# Fitting a nanobody to a glyoxalase-like protein

The target is a glyoxalase-like domain protein from Alphaproteobacteria. The site is mostly β-strand, mixing aromatic, aliphatic and charged side chains, with contributions from loops and a helix.

Target sequence: METPKTPLVKTLMSKSFQCSAVYPTLAVPNVLDTCNWYVDHLGFTIRFVWGEPPTHGAVLLDKACVHFWQGEPQLGANWLYFDVNDLDVVYARATTSRVNITRAPETYPWGMREFNAVDLNGYNIRFGQHMGSDG

Starting nanobody: QVQLQESGGGLVQAGGSLRLSCAASGSTSDIVIMGWYRQAPGKEREFVAGIPEFGFPLYADSVKGRFTISRDNDTVYLQMNSLKPEDTAVYYCAANTNGVVTSRDDMEYWGQGTQVTVSS

A model of the two together, with the target as the first chain:
């Protein structure tokens, strides 16, 4: 008694597109105030602010881009992690601007130096620097 | 200097569709936000749709679900479906280079407009 054989091999699909970026989007009660906070306290620049009153905006730090839309903050255990080449410079600006630092800079044995902060709206942000394989 | 040129306007029956195009020329690498405004006779120019270089489009409530804005670098498009006589207006393309647009007064560059007429 023979049963028909069904092909069981699935062809793996190659990726036929490129993904150029991901932009985390945070709900914030005031888009312009939030953008200005990142500019003034952490050295970001405004990418855009849009609406009357603004309902959407974005800030840049080099290639890192964070979007905001108007709404109630969705606070939780999530973090924005910024990989930087000189943590102590970022920390000095944050301290001078009286940013809420929740964990001071610490260098771990595996080569990462990090500090934690909270933004204007209560969102957790972390900056980290890779200290190199020699160090 | 940015120059904007609209095309695609015309006469259409209610329920029909039109697609507007706006080509930017000149110092176009500085453009952050492009959008469409419209002005009916006897009314002030009003926002229709806009799109930042990176980000999601924004629509006036009166056109949500019927109009779609899209952008390909220096060209912005407005696909207008399910047109109503109330959509009759001159449609203007607009652009902003500093990225902060909280009213139409923040749009720095304007096209000359294209007439859209929707007959019942």
């Amino acid at each position: 008694m023979e049963t028909p054989k069904t092909p069981l091999v699935k062809t793996l699909m190659s990726k036929s597109f490129q993904c150029s970026a991901v932009y985390p989007t945070l709900a914030v009660p005031n888009v312009l105030d939030t953008c200005n906070w990142y500019v003034d306290h952490l050295g970001f620049t405004i990418r855009f602010v849009w609406g009357e009153p603004p309902t959407h905006g974005a800030v840049l730090l080099d290639k890192a881009c964070v979007h905001f839309w108007q709404g109630e903050p969705q606070l939780g255990a999530n973090w924005l992690y910024f990989d930087v080449n000189d943590l102590d410079v970022v920390y000095a600006r944050a301290t001078t601007s009286r940013v809420n630092i929740t964990r001071a800079p610490e260098t771990y044995p595996w080569g990462m130096r990090e500090f934690n902060a909270v933004d204007l709206n209560g969102y957790n942000i972390r900056f980290g620097q890779h200290m190199g394989s020699d160090g | 200097q940015v120059q904007l040129q609209e095309s695609g306007g015309g006469l259409v029956q209610a329920g029909g569709s039109l697609r507007l195009s706006c080509a930017a020329s000149g110092s176009t690498s500085d453009i952050v936000i492009m959008g469409w405004y419209r002005q009916a006779p006897g009314k002030e120019r009003e926002f229709v749709a806009g799109i930042p270089e990176f980000g999601f489009p924004l629509y006036a409530d009166s056109v949500k679900g019927r109009f779609t804005i899209s952008r390909d670098n220096d060209t912005v498009y407005l696909q207008m479906n399910s047109l109503k006589p109330e959509d009759t207006a001159v449609y203007y393309c607009a652009a902003n280079t500093n990225g902060v647009v909280t009213s139409r007064d923040d749009m720095e560059y304007w096209g000359q407009g294209t007439q859209v007429t929707v007959s019942s």

Every structure and binding outcome here is computed rather than measured. Each variant is made from the best design so far, and its mutations carry forward only where stated. Numbering runs sequentially along each chain, without an antibody scheme. Target residues are labelled as such; all others belong to the nanobody, whose binding loops are CDR1, CDR2 and CDR3.

## The CDR3 and CDR2 loops

The starting nanobody has no reliably modelled position on the target, so its contacts are unknown. What happens when T102→Y/S103→H puts two rings into CDR3?

Prediction: The pair is tolerated, with no clear gain. The binder's placement stays uncertain.

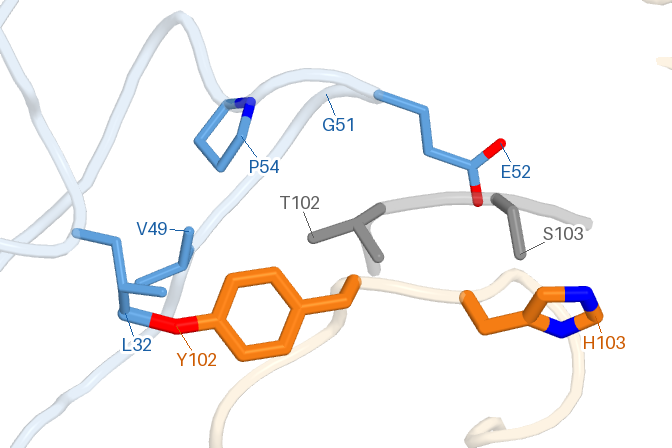
T102→Y/S103→H near target G51, E52 and P54, with old side chains gray, new ones orange and target residues blue. In every panel, a dashed line is a polar contact in that particular model; the text goes by what most predictions agree on, which may be fewer bonds.

What about V100→Y/V101→K, trading two CDR3 valines for an aromatic ring and a positive charge?

Prediction: This too is tolerated, leaving the design about level and still without dependable contacts.

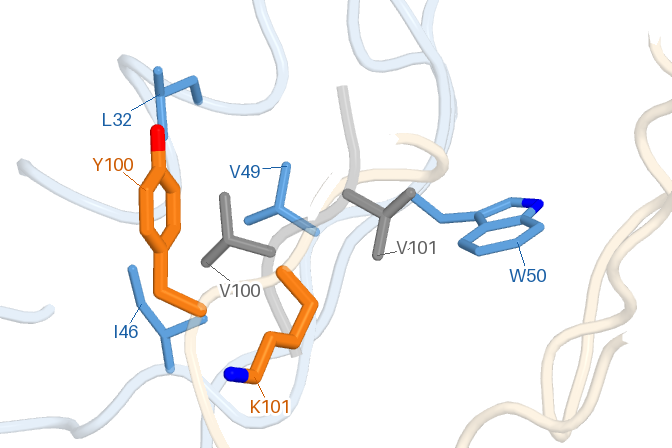
V100→Y/V101→K with target I46, V49 and W50.

In CDR2, how does P52→T/F54→L fare, removing a rigid proline and shrinking a hydrophobic side chain?

Prediction: The effect is roughly neutral, and no definite binding position emerges.

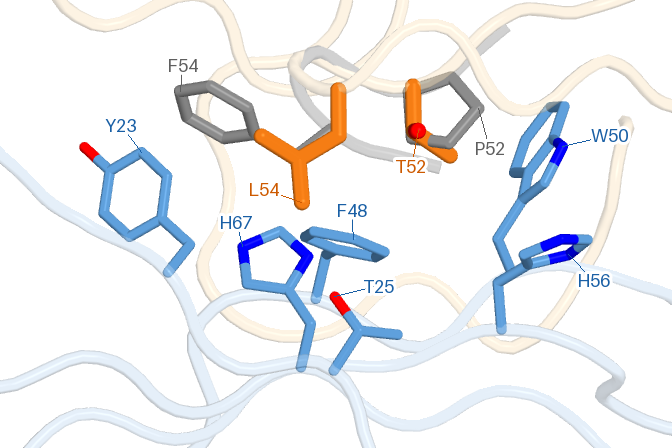
P52→T/F54→L near target F48, W50 and H67, with the old binder overlaid on the new pose.

Suppose G50→E/F56→M adds a charge to CDR2 and swaps a ring for a flexible chain. What follows?

Prediction: The combination is damaging. Without a trustworthy placement, contacts cannot explain why.

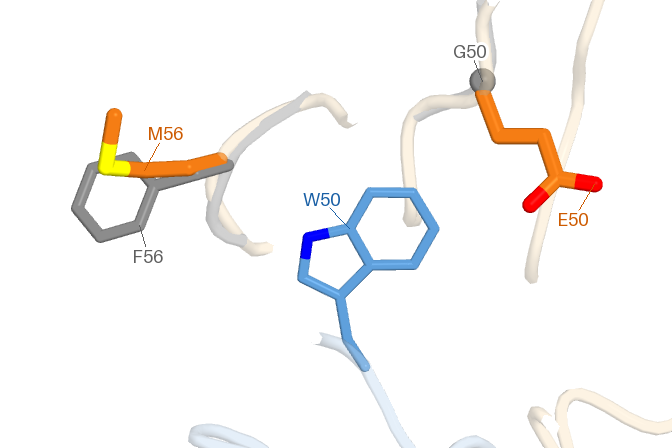
G50→E/F56→M near target W50, with the old binder overlaid on the new pose.

What does I51→T/T102→H do, with a hydroxyl in CDR2 and a polar ring in CDR3?

Prediction: It is also damaging, and the model is again too uncertain to supply a reason.

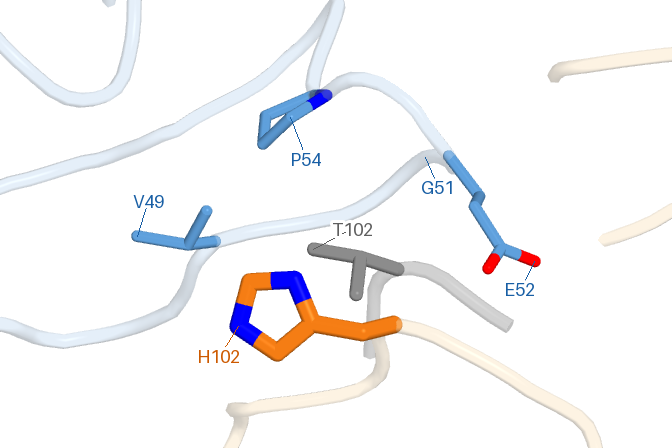
T102→H with target V49, G51, E52 and P54.

F54→G/N98→P frees the CDR2 backbone and constrains that of CDR3. Which way does the design move?

Prediction: The change is advantageous, and both mutations carry forward. The nanobody now takes a definite position, with P98 against target R47 and G54 grazing target H67. Removing the ring may relieve crowding, or proline may shape CDR3 for binding.

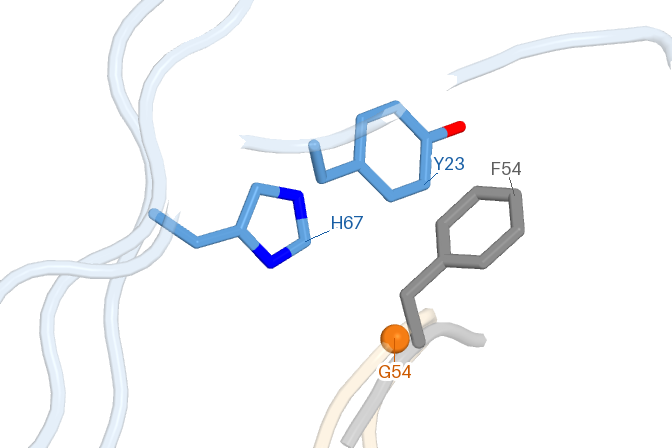
F54→G near target Y23 and H67, with the old binder overlaid on the new pose.

In CDR3, N96 makes no consistent contact and R104 only brushes target E52. What comes of N96→Q/R104→Y?

Prediction: This pair is advantageous and is kept. Q96 still has no steady partner, but Y104 lies against target W50, G51 and E52, with a backbone hydrogen bond to the last. G99 and V101 gain backbone-to-backbone bonds with target V49 and G51, respectively. The flat tyrosine may help settle CDR3 along the target strand, although its effect is not isolated.

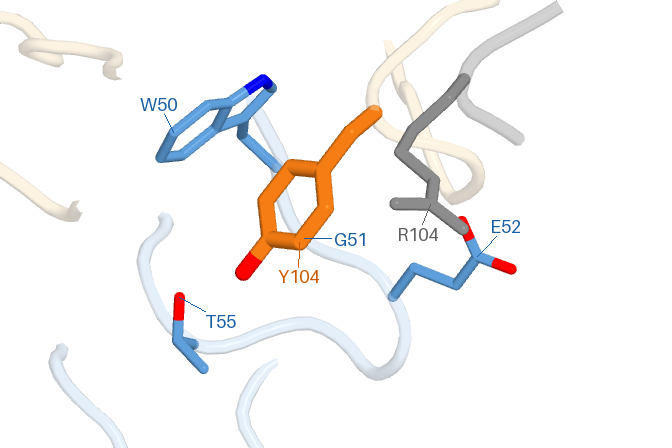
R104→Y with target W50, G51 and E52.

## Around target F48, W50 and H56

I33 in CDR1 rests on target F48 and W50, and L58 in CDR2 on target W50 and H56. How does I33→N/L58→Y fare?

Prediction: It is severely damaging. N33 touches the same rings, Y58 meets target T55 and H56, and both position 58 and V101 lose target W50. A polar amide probably suits the aromatic patch poorly, while tyrosine may be too large for leucine's place.

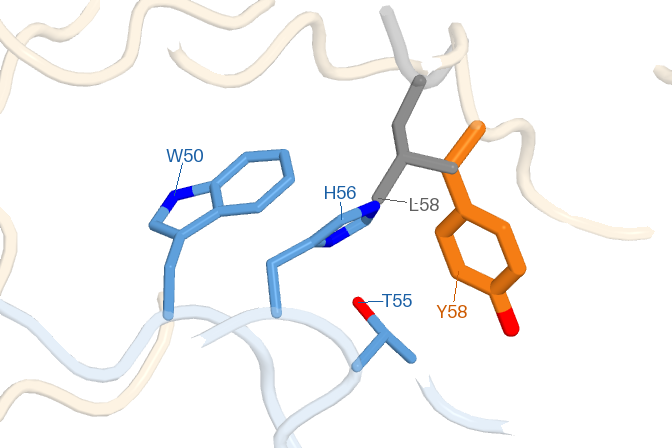
L58→Y with target W50, T55 and H56.

What if the same two residues, with the same aromatic partners, undergo I33→N/L58→T?

Prediction: The result is damaging, though less so. N33 keeps both neighbours and T58 skims target W50, a ring that M107 gains and V101 loses. P52 leaves target F48 and H56. Since both variants contain N33, threonine appears less costly than tyrosine in that setting.

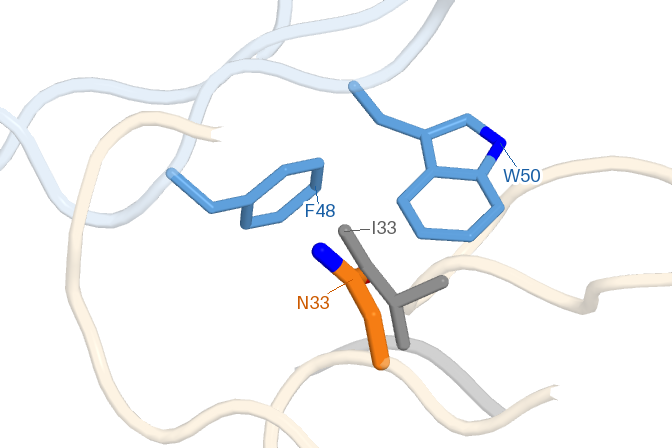
I33→N with target F48 and W50.

P52 nestles among target F48, W50 and H56, while V100 covers target I46 and V49. What should we expect from P52→F/V100→D?

Prediction: Together they are strongly damaging. F52 retains its partners, but D100 hardly reaches its own. G99 loses its bond to target V49, and Y104 separates from target E52. A carboxylate facing hydrophobic side chains may pry CDR3 away, and the larger ring could add strain.

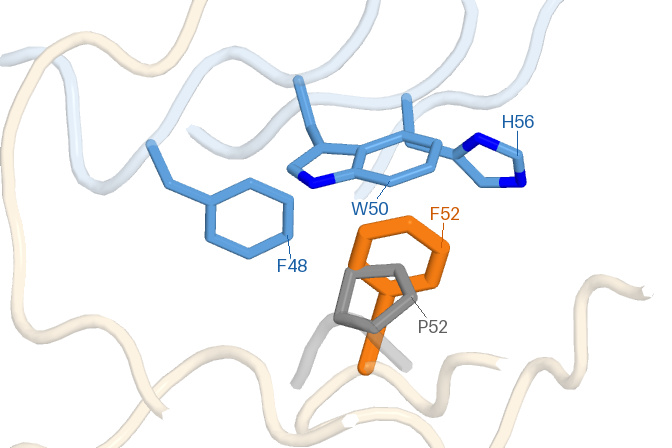
P52→F with target F48, W50 and H56.

F56 leans on target W69, and S103 lightly touches target G51 and E52. Does F56→L/S103→P change the picture?

Prediction: The variant is damaging. L56 still meets target W69, while P103 presses on target E52 and M107 on target W50. However, Y104 loses its backbone bond to target E52. Proline may distort the neighbouring backbone, and leucine cannot reproduce ring-to-ring packing.

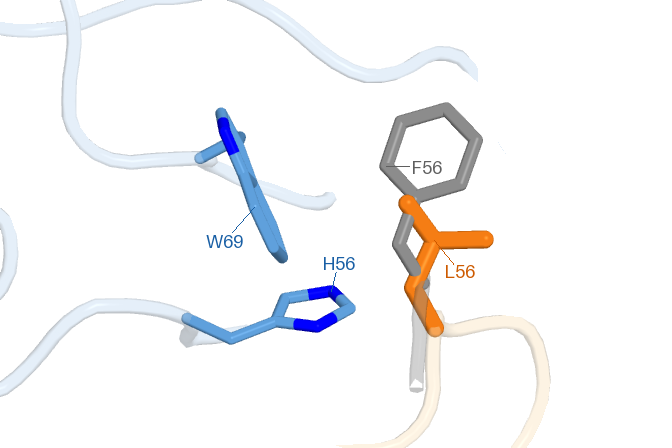
F56→L with target H56 and W69.

## From target R47 to H67

V32 in CDR1 contacts target R47 and F48. E53 in CDR2 touches these plus target Y23 and H67, with a salt bridge to the arginine and a backbone bond to the histidine. What does V32→I/E53→D do?

Prediction: It is highly damaging, and the nanobody can no longer be placed reliably. Aspartate may be too short for the salt bridge, or isoleucine too bulky. Preserving chemical class need not preserve fit.

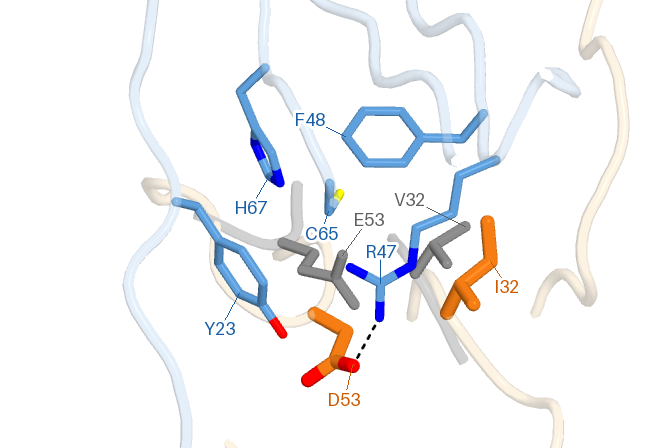
V32→I/E53→D with target Y23, R47, F48 and H67.

G55 just reaches target H56, and L58 sits against target W50 and H56. How about two polar replacements, G55→S/L58→N?

Prediction: They are strongly advantageous, and both join the best design so far. S55 hydrogen-bonds to target H67 and N58 to target W50, which M107 now contacts too. E53 loses its packing against target R47 but keeps the salt bridge. Histidine and tryptophan rings contain nitrogen, so compact polar partners may provide directional bonds that hydrocarbon cannot. Neither mutation can take sole credit.

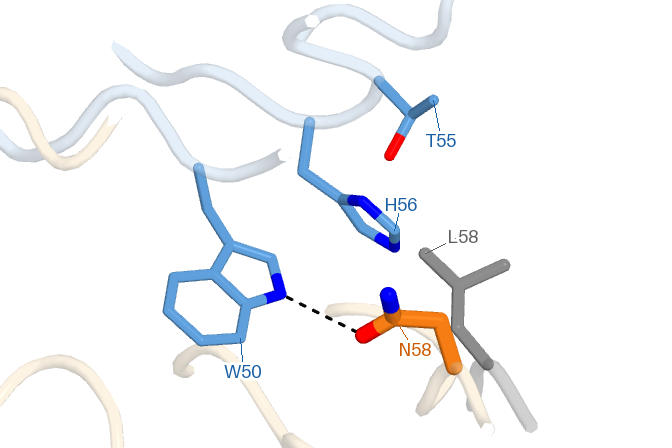
L58→N with target W50, T55 and H56.

P52 still sits among target F48, W50 and H56, and S103 grazes target E52. Where does P52→I/S103→P lead?

Prediction: The change is severely damaging. Both positions keep their neighbours and E53 gains packing, but S55, F56 and N58 lose their hydrogen bonds to the target. Proline at 52 plausibly holds CDR2 in shape for those bonds, though P103 may share the blame.

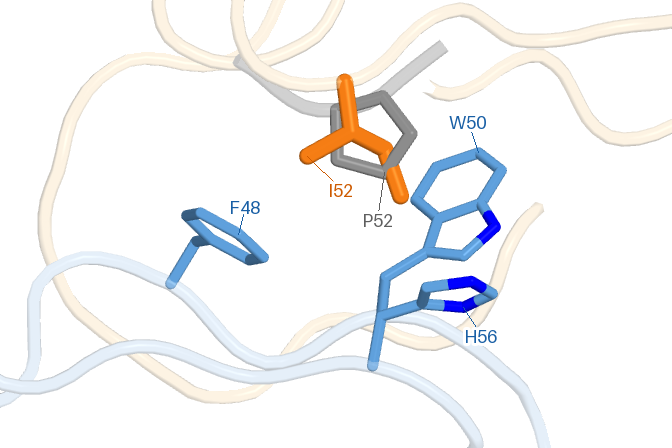
P52→I with target F48, W50 and H56.

## The strand at target R47 to V49

I33 contacts target F48 and W50, while G99 pairs its backbone with target R47 and V49. What happens with I33→T/G99→S?

Prediction: This is strongly damaging. T33 loses target F48, S99 its bond to target R47, and Y104 its bond to target E52. S55 switches from target H67 to target H56, and V100 reaches target L32. Threonine probably covers the rings less well, and serine may hinder the backbone pairing.

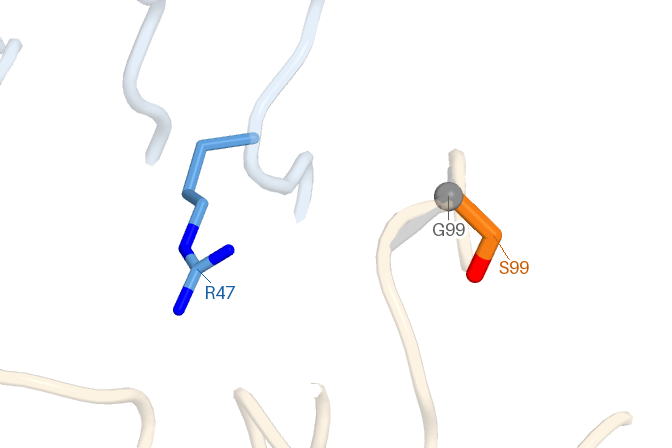
G99→S with target R47.

And V32→Q/G99→V, altering that same glycine and the valine beside target R47 and F48?

Prediction: The pair is highly damaging, leaving no dependable placement. Branched valine may be unable to adopt glycine's geometry, and glutamine may be too long or polar for position 32.

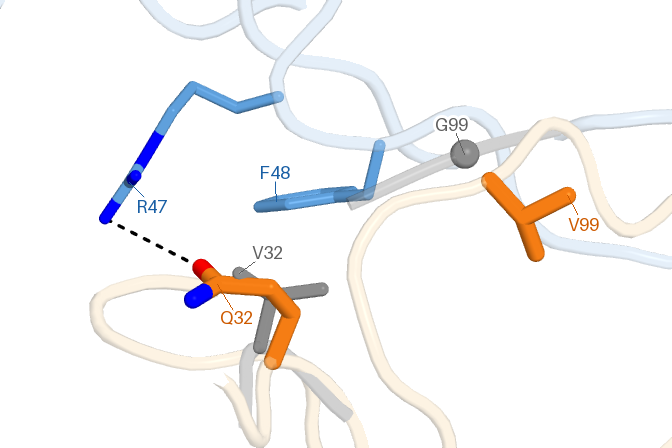
V32→Q/G99→V with target R47 and F48.

## CDR2 and the target tryptophans

F56 rests on target W69 and makes a backbone bond to target H56, while N58 bonds to target W50. What results from F56→S/N58→H?

Prediction: The effect is severely damaging. S56 has no lasting contact, and H58 touches target W50 without the hydrogen bond. S55 loses its bond to target H67, while T102 and M107 leave target P54 and W50, respectively. Losing both ring packing and polar bonds probably loosens the wider interface.

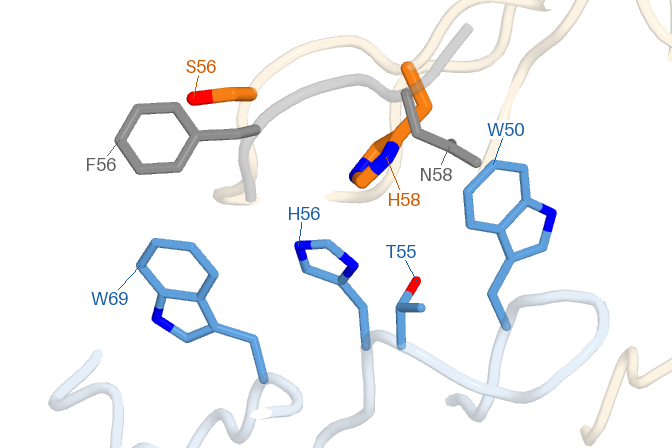
F56→S/N58→H with target W50, H56 and W69.

G50 only skims target W50, the hydrogen-bond partner of N58. How does that ring receive the hydrophobic pair G50→V/N58→L?

Prediction: These mutations are strongly damaging. V50 meets target W50, L58 meets target H56, and V100 gains target L32. However, P52 loses target W50 and H56, and the bonds from positions 55 and 58 vanish. The added bulk may displace CDR2.

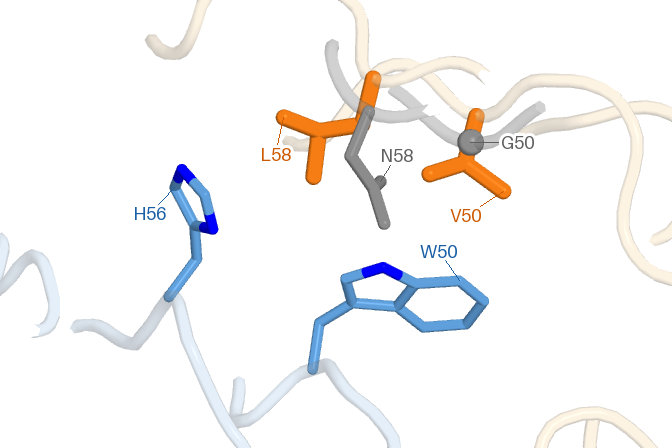
G50→V/N58→L with target W50 and H56.

## The whole interface

The best design overall carries F54→G/G55→S/L58→N/N96→Q/N98→P/R104→Y, a set predicted to be strongly advantageous over the start.

Final nanobody: QVQLQESGGGLVQAGGSLRLSCAASGSTSDIVIMGWYRQAPGKEREFVAGIPEGSFPNYADSVKGRFTISRDNDTVYLQMNSLKPEDTAVYYCAAQTPGVVTSYDDMEYWGQGTQVTVSS

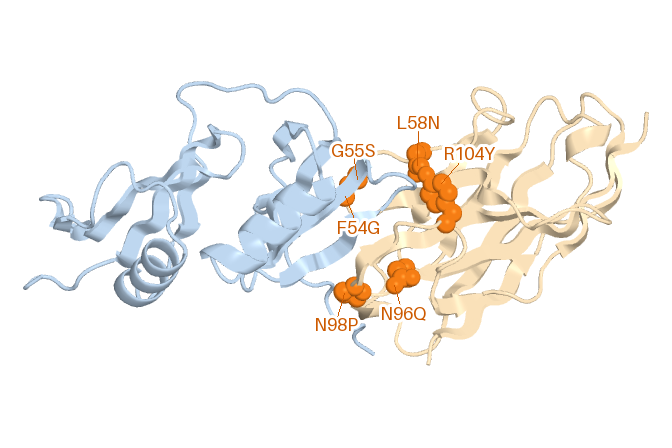
The final complex, with the target pale blue, the binder pale orange and side chains that differ from the start as orange spheres.

What does this target want from a binder? The predictions favor hydrophobic cover for target F48 and W50: V32, I33 and P52 on the former, and I33, framework F47, P52, V101, Y104 and M107 on the latter. In CDR3, they favor glycine at 99 for backbone pairing, valine at 100 beside target I46 and V49, and tyrosine at 104. In CDR2, they favor glutamate at 53 for target R47, an aromatic ring at 56 for target W69, and compact hydrogen-bonding side chains at 55 and 58 for target H67 and W50.

Because the mutations come in pairs, the individual warnings are inferences. The predictions lean against polar residues at 33, bulk at 50 or 52, a shorter acid at 53, rings at 58, any side chain at 99, negative charge at 100 and proline at 103. Above all, they disfavor extra packing that costs the modelled hydrogen bonds of CDR2 and CDR3.